The target is a DUF3022 domain-containing protein from Burkholderiaceae.

Target sequence: MPRARRPPRAGSGRAMTLPTDLPQRLVEIEHLLSDCFASPSTTVLHVDDSSGRLTIQVSWVAARAASSLLEARCALNLVFEPNVLRRYGRLDAAARARVRERLAALARQTVDAARPVEGGEADACNATLPVTDALLDDALRGG

Starting minibinder sequence: NSEIEERKLILNGFFSMLSYYKRHPDSVETVTVPVRLKSTGEFITFKVDRETVEKMYEIYEKYREEYGDGYFDDATMNEFYDELMEIVKNQ

The two are predicted to dock like this:
């Protein structure tokens, strides 16, 4: 009786364990940003470059936007150092949630610091938050 | 009515791509825009490069010149959406 027997694979966690689901981990961050800056015009995008950096951008139309969707968008760019999203993805769910809480706080602070002084006009904000190993270390240090 | 609102959401994704390249004039990288449909929770994902986005911008400027600023009415929005989707399909 031929039967496909599946022996356990010793010592190869990467081959037998669930891989880090990087697309799902990316979606988690994108949803976080969409929630931080929720509006009818809020969108996210991401860009992978050849150096291994990942940029996730969230953008929205400024509250006093001109009549064009294009011309008055504010944006926040999260720029991940190489392998930082992968490291985030290898954390357990509780640790990932703590990192996301830190990211949300930093994202809001970064946008608030980058806004034009009260009375500034027509200029859309454009802010950048580097997402580094140090950021993850800090978020995980006991909370 | 909800179909039109979802098309407007998708078009915001396209406008975010235009804004990205305007703010990053040296970027040659492909951008990926996941748009989540409220009706299904499903993502429609667009991957475009600068050349494609520039074609989409030319279409936008045509409509803006003809129909004015801001969001277009529903019929115009559908025509515009269809033209953009043809560009994306043909890249």

Every structure and outcome described here was computed, and none was measured.

## Step 1: Gly13 and Tyr60

The binder's Gly13, in its first helix, was changed to Leu, and Tyr60, in its second, to Lys. Gly13 had grazed the target's Thr43, while Tyr60 had hydrogen-bonded to the target's Ser68.

With these changes installed, the binder was predicted to be far inferior to the starting design. No reliable complex emerged, so contacts could not explain why. Leucine may have crowded a tight spot, or lysine may have been a poor substitute for an aromatic ring.

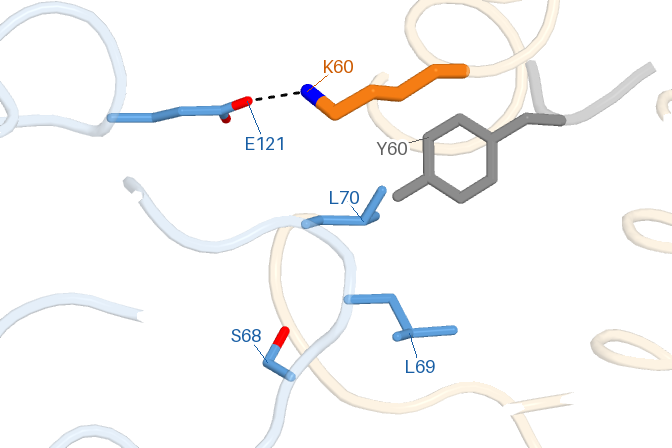
Tyr60 to Lys near target Ser68, Leu69 and Leu70, with the old side chain gray, the new one orange and target residues blue. The close-ups each come from a single predicted structure, whose polar contacts are dashed; the description keeps to bonds found in a majority of the models.

## Step 2: Asn12 and Tyr20

In the first helix, Asn12 was changed to Tyr and Tyr20 to Ile. Asn12 had hydrogen-bonded to the backbone of target Pro40 and touched Ser41; Tyr20 had rested on target Leu45, Val47 and Gln57.

On this prediction, the pair made binding weaker. Tyr12 reached target Val61 and Leu69 but lost the Pro40 bond, while Ile20 kept the same partners. Despite gains elsewhere, binder Arg23 also lost its hydrogen bonds to the target backbone, suggesting that the helix had settled differently.

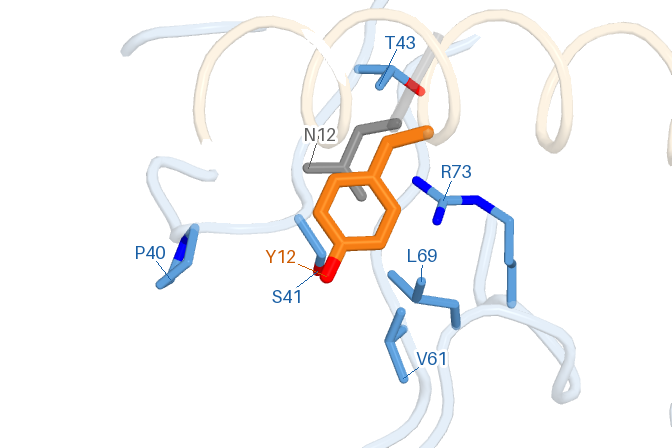
Asn12 to Tyr beside target Pro40, Ser41, Val61 and Leu69.

## Step 3: Leu18 and Arg23

Further along that helix, Leu18 became Arg and Arg23 became Gly. Leu18 had brushed target Leu70. Arg23 had hydrogen-bonded to the backbone of target Arg73 and Cys125 and leaned on Asn126.

Under this variant, the modelled interaction was disfavoured. Arg18 found no lasting partner, Gly23 hardly reached Asn126, and binder Phe15 and Tyr57 lost touch with target Leu69 and Leu70. Either a charge near these leucines or the loss of a long side chain could have been responsible.

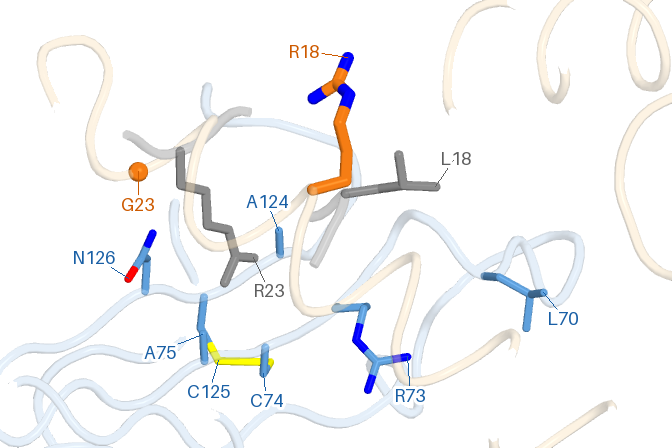
Arg23 to Gly and Leu18 to Arg near target Leu70, Arg73, Cys125 and Asn126.

## Step 4: Ser16 and Arg64

Ser16 was changed to Ala and Arg64 to Glu. Ser16, in the first helix, had sat against target Thr43; Arg64, in the second, had no persistent target contact.

The resulting binder was predicted to be about equivalent, and the changes were not kept. Ala16 still met Thr43, and Glu64 only skimmed target Ser68. The serine hydroxyl therefore seemed dispensable.

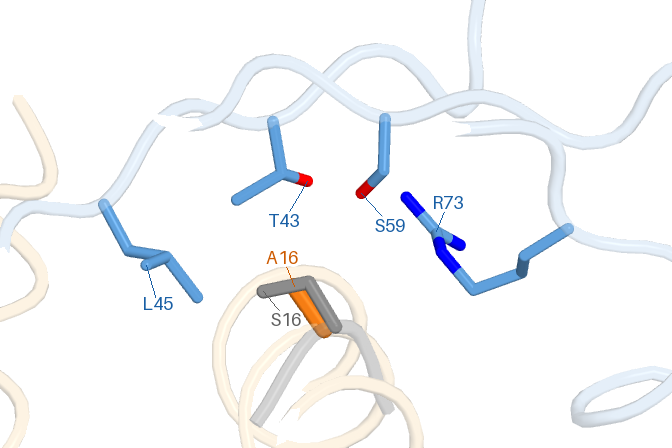
Ser16 to Ala near target Thr43, Leu45, Ser59 and Arg73.

## Step 5: Arg36

Arg36, on the binder's first strand, was changed to Leu. It had made only glancing contact with target His31.

Predicted binding was essentially no different, so the starting design remained the best design so far. Leucine sat more snugly against His31, but that contact apparently added little.

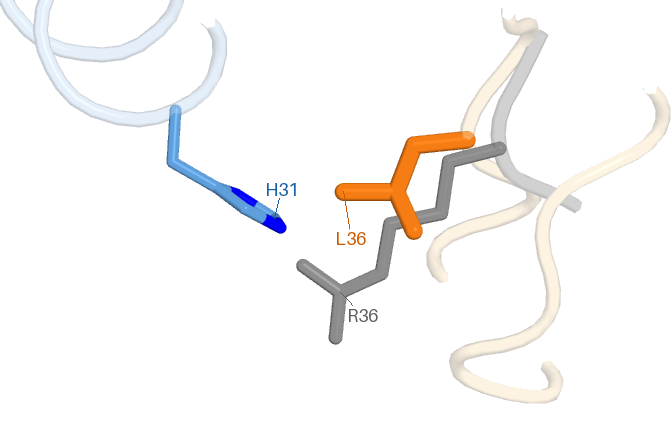
Arg36 to Leu beside target His31.

## Step 6: Met17 and Ser19

In the first helix, Met17 became Ile and Ser19 became Ala. Met17 had lightly touched target Leu45, and Ser19 had just reached target Leu70 and Arg73.

The modelled interaction was strongly favoured, and both changes were carried forward. Ile17 still only grazed Leu45, while Ala19 settled against Arg73. Such modest differences hardly explained so large a gain. Alanine may have stabilized the helix, or isoleucine may have improved the binder's internal packing, but neither was tested alone.

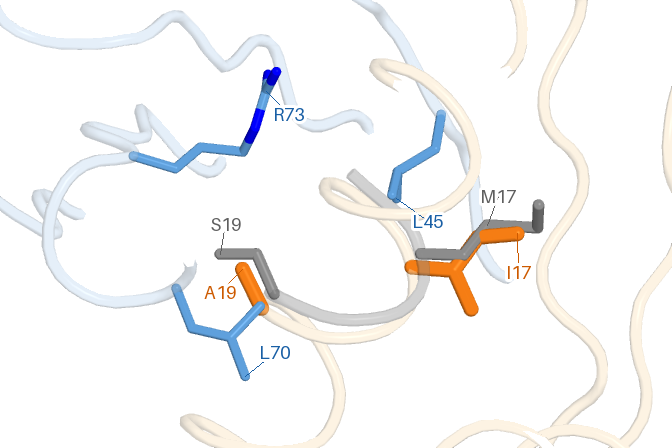
Ser19 to Ala and Met17 to Ile near target Leu45, Leu70 and Arg73.

## Step 7: Lys38 and Tyr60

Lys38 was changed to Gly and Tyr60 to Phe. Lys38, in a loop, had no stable target partner, while Tyr60 now lay against target Leu70.

With these installed, the binder was predicted to match the best design so far, and neither was adopted. Gly38 stayed clear of the target and Phe60 preserved the Leu70 contact, suggesting that the ring mattered more than its hydroxyl.

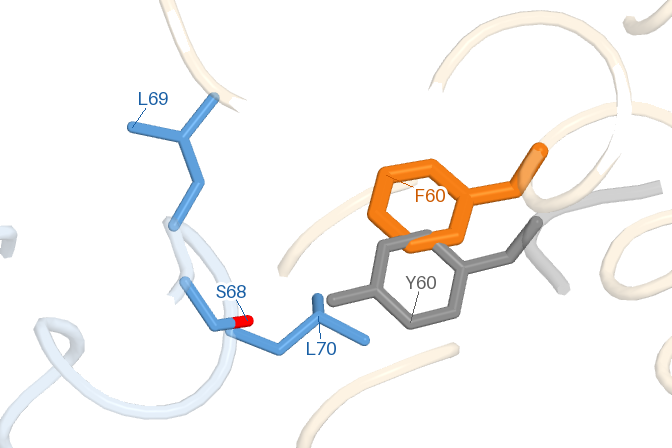
Tyr60 to Phe beside target Ser68, Leu69 and Leu70.

## Step 8: Tyr20 and Glu29

Tyr20 became Gly, and Glu29, on the first strand, became Met. Tyr20 had covered target Leu45 and Val47; Glu29 had touched target Val47 and Asp49.

On this prediction, binding was weaker. Gly20 only brushed target Gln57, Met29 held no consistent contact, and binder Pro34 parted from target Val44. Uncovering the hydrophobic Leu45 and Val47 was a plausible cost, though either change could have contributed.

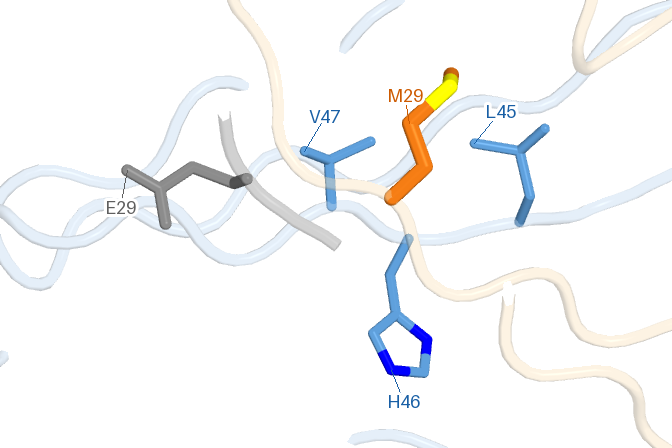
Glu29 to Met near target Leu45, His46 and Val47, with the old binder laid onto the new pose.

## Step 9: Arg23 and Glu29

Arg23 was changed to Glu and Glu29 to Asp. Arg23 had bonded to the backbone of target Arg73 and touched Asn126, while Glu29 had met target Val47 and Asp49.

Under this variant, the computed interaction was disfavoured. Glu23 hydrogen-bonded to Asn126 but lost the Arg73 bond, and Asp29 kept the same neighbours. Reversing the charge near Arg73's backbone may have hurt, as may shortening residue 29.

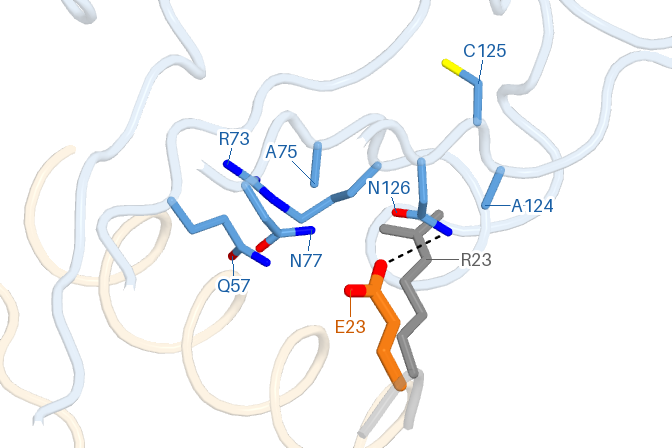
Arg23 to Glu near target Arg73, Cys125 and Asn126.

## Step 10: Tyr20 and Tyr60

Tyr20 became Gln and Tyr60 became Arg. The first had lain over target Leu45 and Val47, the second against target Leu70.

This binder was predicted to be far inferior, and it could not be placed on the target with confidence. That left no contacts to interpret, but both changes put polar side chains where rings had met hydrophobic residues, a likely liability.

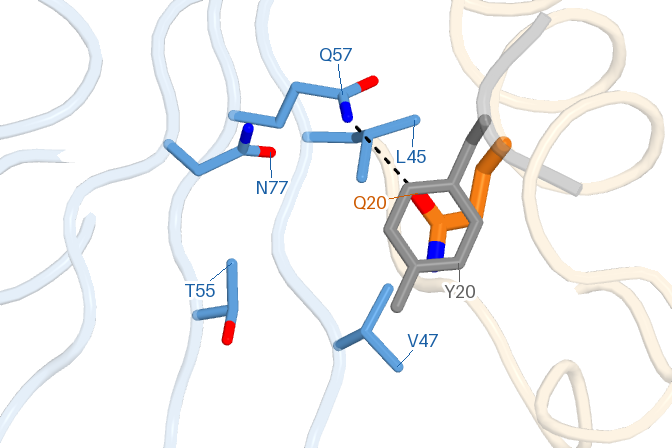
Tyr20 to Gln near target Leu45, Val47 and Gln57.

## Step 11: Pro34

Pro34, on the first strand, was changed to Met. It had rested against target Val44.

Predicted binding was stronger, and Met34 joined Ile17 and Ala19 in the best design so far. Its backbone hydrogen-bonded with Val44, and its side chain reached Val27 and Glu30 on a target helix. Binder Glu29 left target Val47, but it and Thr30 gained backbone bonds with target Asp48. Proline has no amide hydrogen to donate, so replacing it probably let the two strands pair more fully.

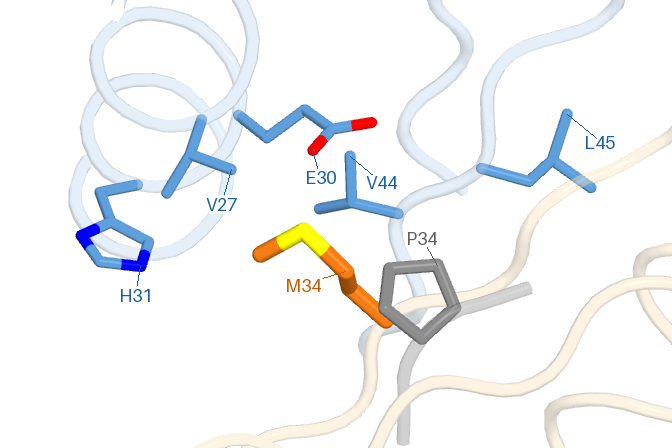
Pro34 to Met near target Val27, Glu30 and Val44.

## Step 12: Phe15 and Glu29

Phe15, in the first helix, became His, and Glu29 became Asn. Phe15 had nestled against target Leu69 and Leu70. Glu29 had paired with the backbone of target Asp48 and touched Asp49 and Ser50.

The modelled interaction was disfavoured. His15 gained hydrogen bonds to target Arg73 and the Leu69 backbone, but Asn29 lost the Asp48 pairing, and binder Thr30 and Thr32 lost bonds to target Asp48 and His46. Looser strand pairing, or a more polar ring beside the leucines, may have outweighed the gains.

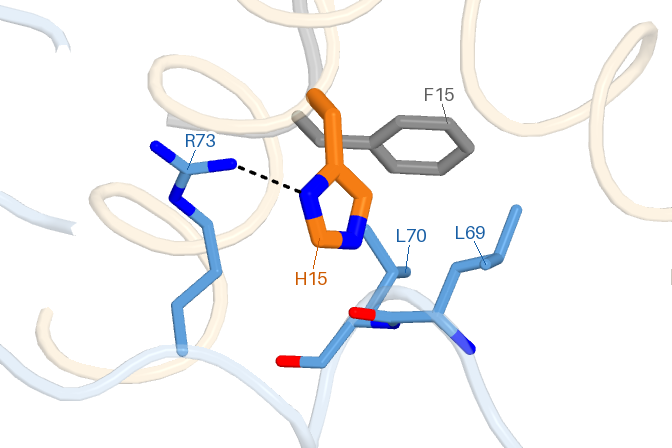
Phe15 to His beside target Leu69, Leu70 and Arg73.

## Step 13: Asn12 and Ser16

Asn12 was changed to His and Ser16 to Asp. Asn12 had touched target Ser41 and hydrogen-bonded to Arg73, while Ser16 had met target Thr43.

With both installed, the binder was predicted to be inferior. His12 kept those contacts, and Asp16 formed hydrogen bonds to target Thr43, Gln57 and Ser59 and a salt bridge with Arg73. However, binder Arg23 left target Arg73 and Asn126 for Gln57. That shift, or the cost of burying a charge, may have exceeded what the new bonds repaid.

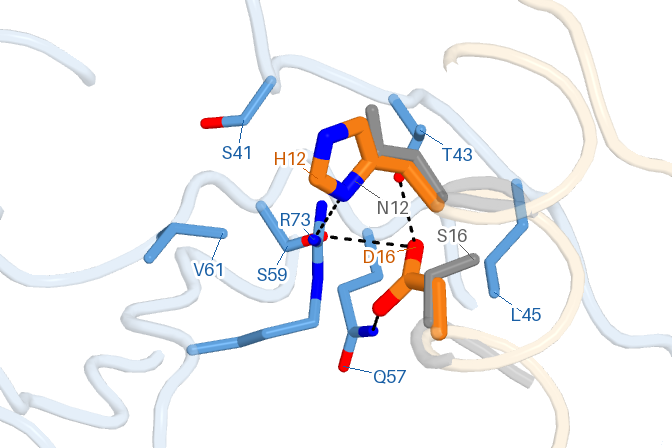
Ser16 to Asp and Asn12 to His near target Ser41, Thr43, Gln57, Ser59 and Arg73.

## Step 14: Tyr60

Tyr60, which lay against target Leu70, was changed to Phe, this time alone.

On this prediction, binding was about the same, and tyrosine stayed. Phe60 kept the contact, and binder Asp69 gained a backbone bond with target Leu69 to no evident benefit. As in step 7, the hydroxyl appeared unnecessary.

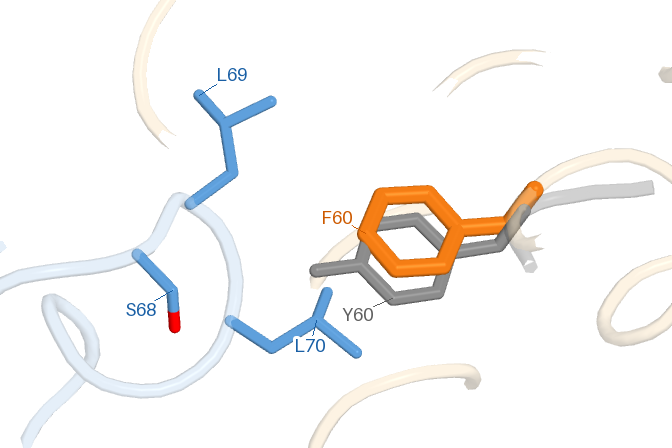
Tyr60 to Phe near target Ser68, Leu69 and Leu70.

## Step 15: Glu29

Glu29 was changed to Leu. It had shared a backbone bond with target Asp48 and touched Asp49 and Ser50.

Under this variant, the computed interaction was disfavoured. Leu29 contacted target Val47, Asp48 and Asp49 but lost the backbone bond, and binder Thr30 and Thr32 gave up hydrogen bonds to target Asp48 and His46. New contacts elsewhere did not compensate. Glutamate seemed to support the strand pairing better, although its acidic neighbours made simple charge attraction an unlikely reason.

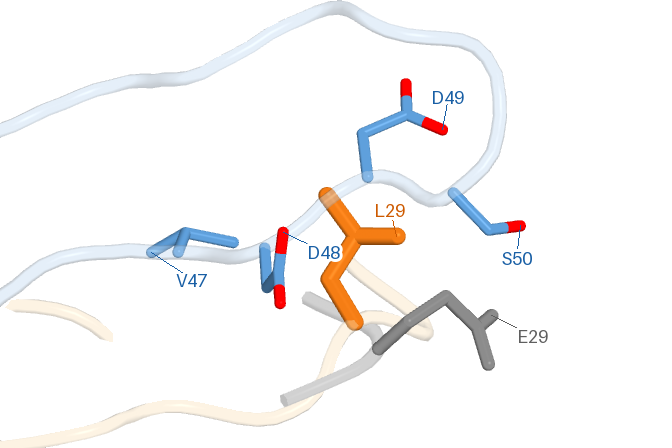
Glu29 to Leu beside target Val47, Asp48, Asp49 and Ser50.

## Step 16: Arg23

Arg23 was changed to Lys. It had hydrogen-bonded to the backbone of target Arg73 and leaned on Asn126.

The binder was predicted to be about equivalent, so arginine was retained. Lys23 kept the Asn126 contact without the hydrogen bond, suggesting that length and positive charge counted for more than that bond.

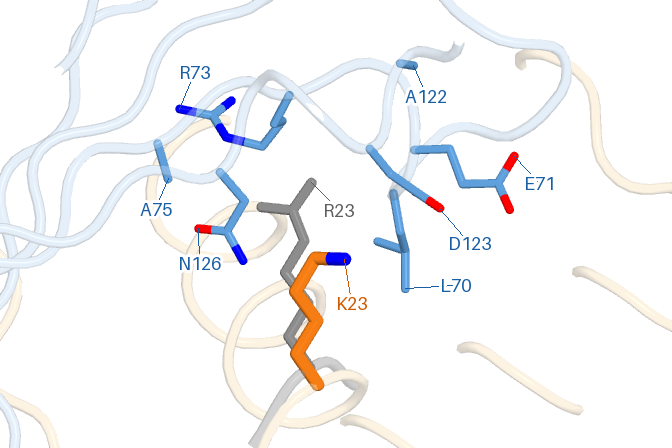
Arg23 to Lys near target Arg73 and Asn126.

## The final design

The best design overall came from step 11 and carried Met17 to Ile, Ser19 to Ala and Pro34 to Met. It was predicted to bind far better than the starting design, with a confidently modelled interface.

Final sequence: NSEIEERKLILNGFFSILAYYKRHPDSVETVTVMVRLKSTGEFITFKVDRETVEKMYEIYEKYREEYGDGYFDDATMNEFYDELMEIVKNQ

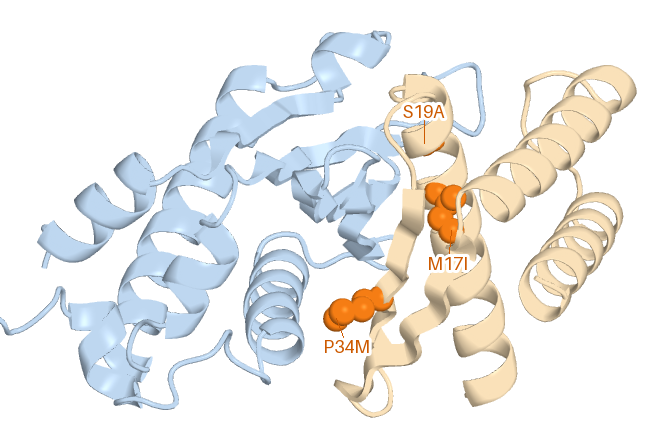
The final complex, with the target pale blue, the binder pale orange and side chains that differ from the start as orange spheres.

The predictions favoured a binder strand paired with target Val44, His46 and Asp48, with methionine rather than proline at binder position 34 and glutamate at 29. They also favoured hydrophobic cover for target Leu69 and Leu70, including Phe15 and either Tyr or Phe at 60, and for target Val47, including Tyr20. Ile17 and Ala19 helped as a pair. Position 16 suited a small, uncharged residue, and position 23 a long, positive one near target Asn126.

Designs that put a positive charge at 60, replaced Tyr20 or put Asp at 16 fared worse, though always alongside another change. Above all, the predictions argued against trading strand pairing or hydrophobic cover for extra side-chain hydrogen bonds.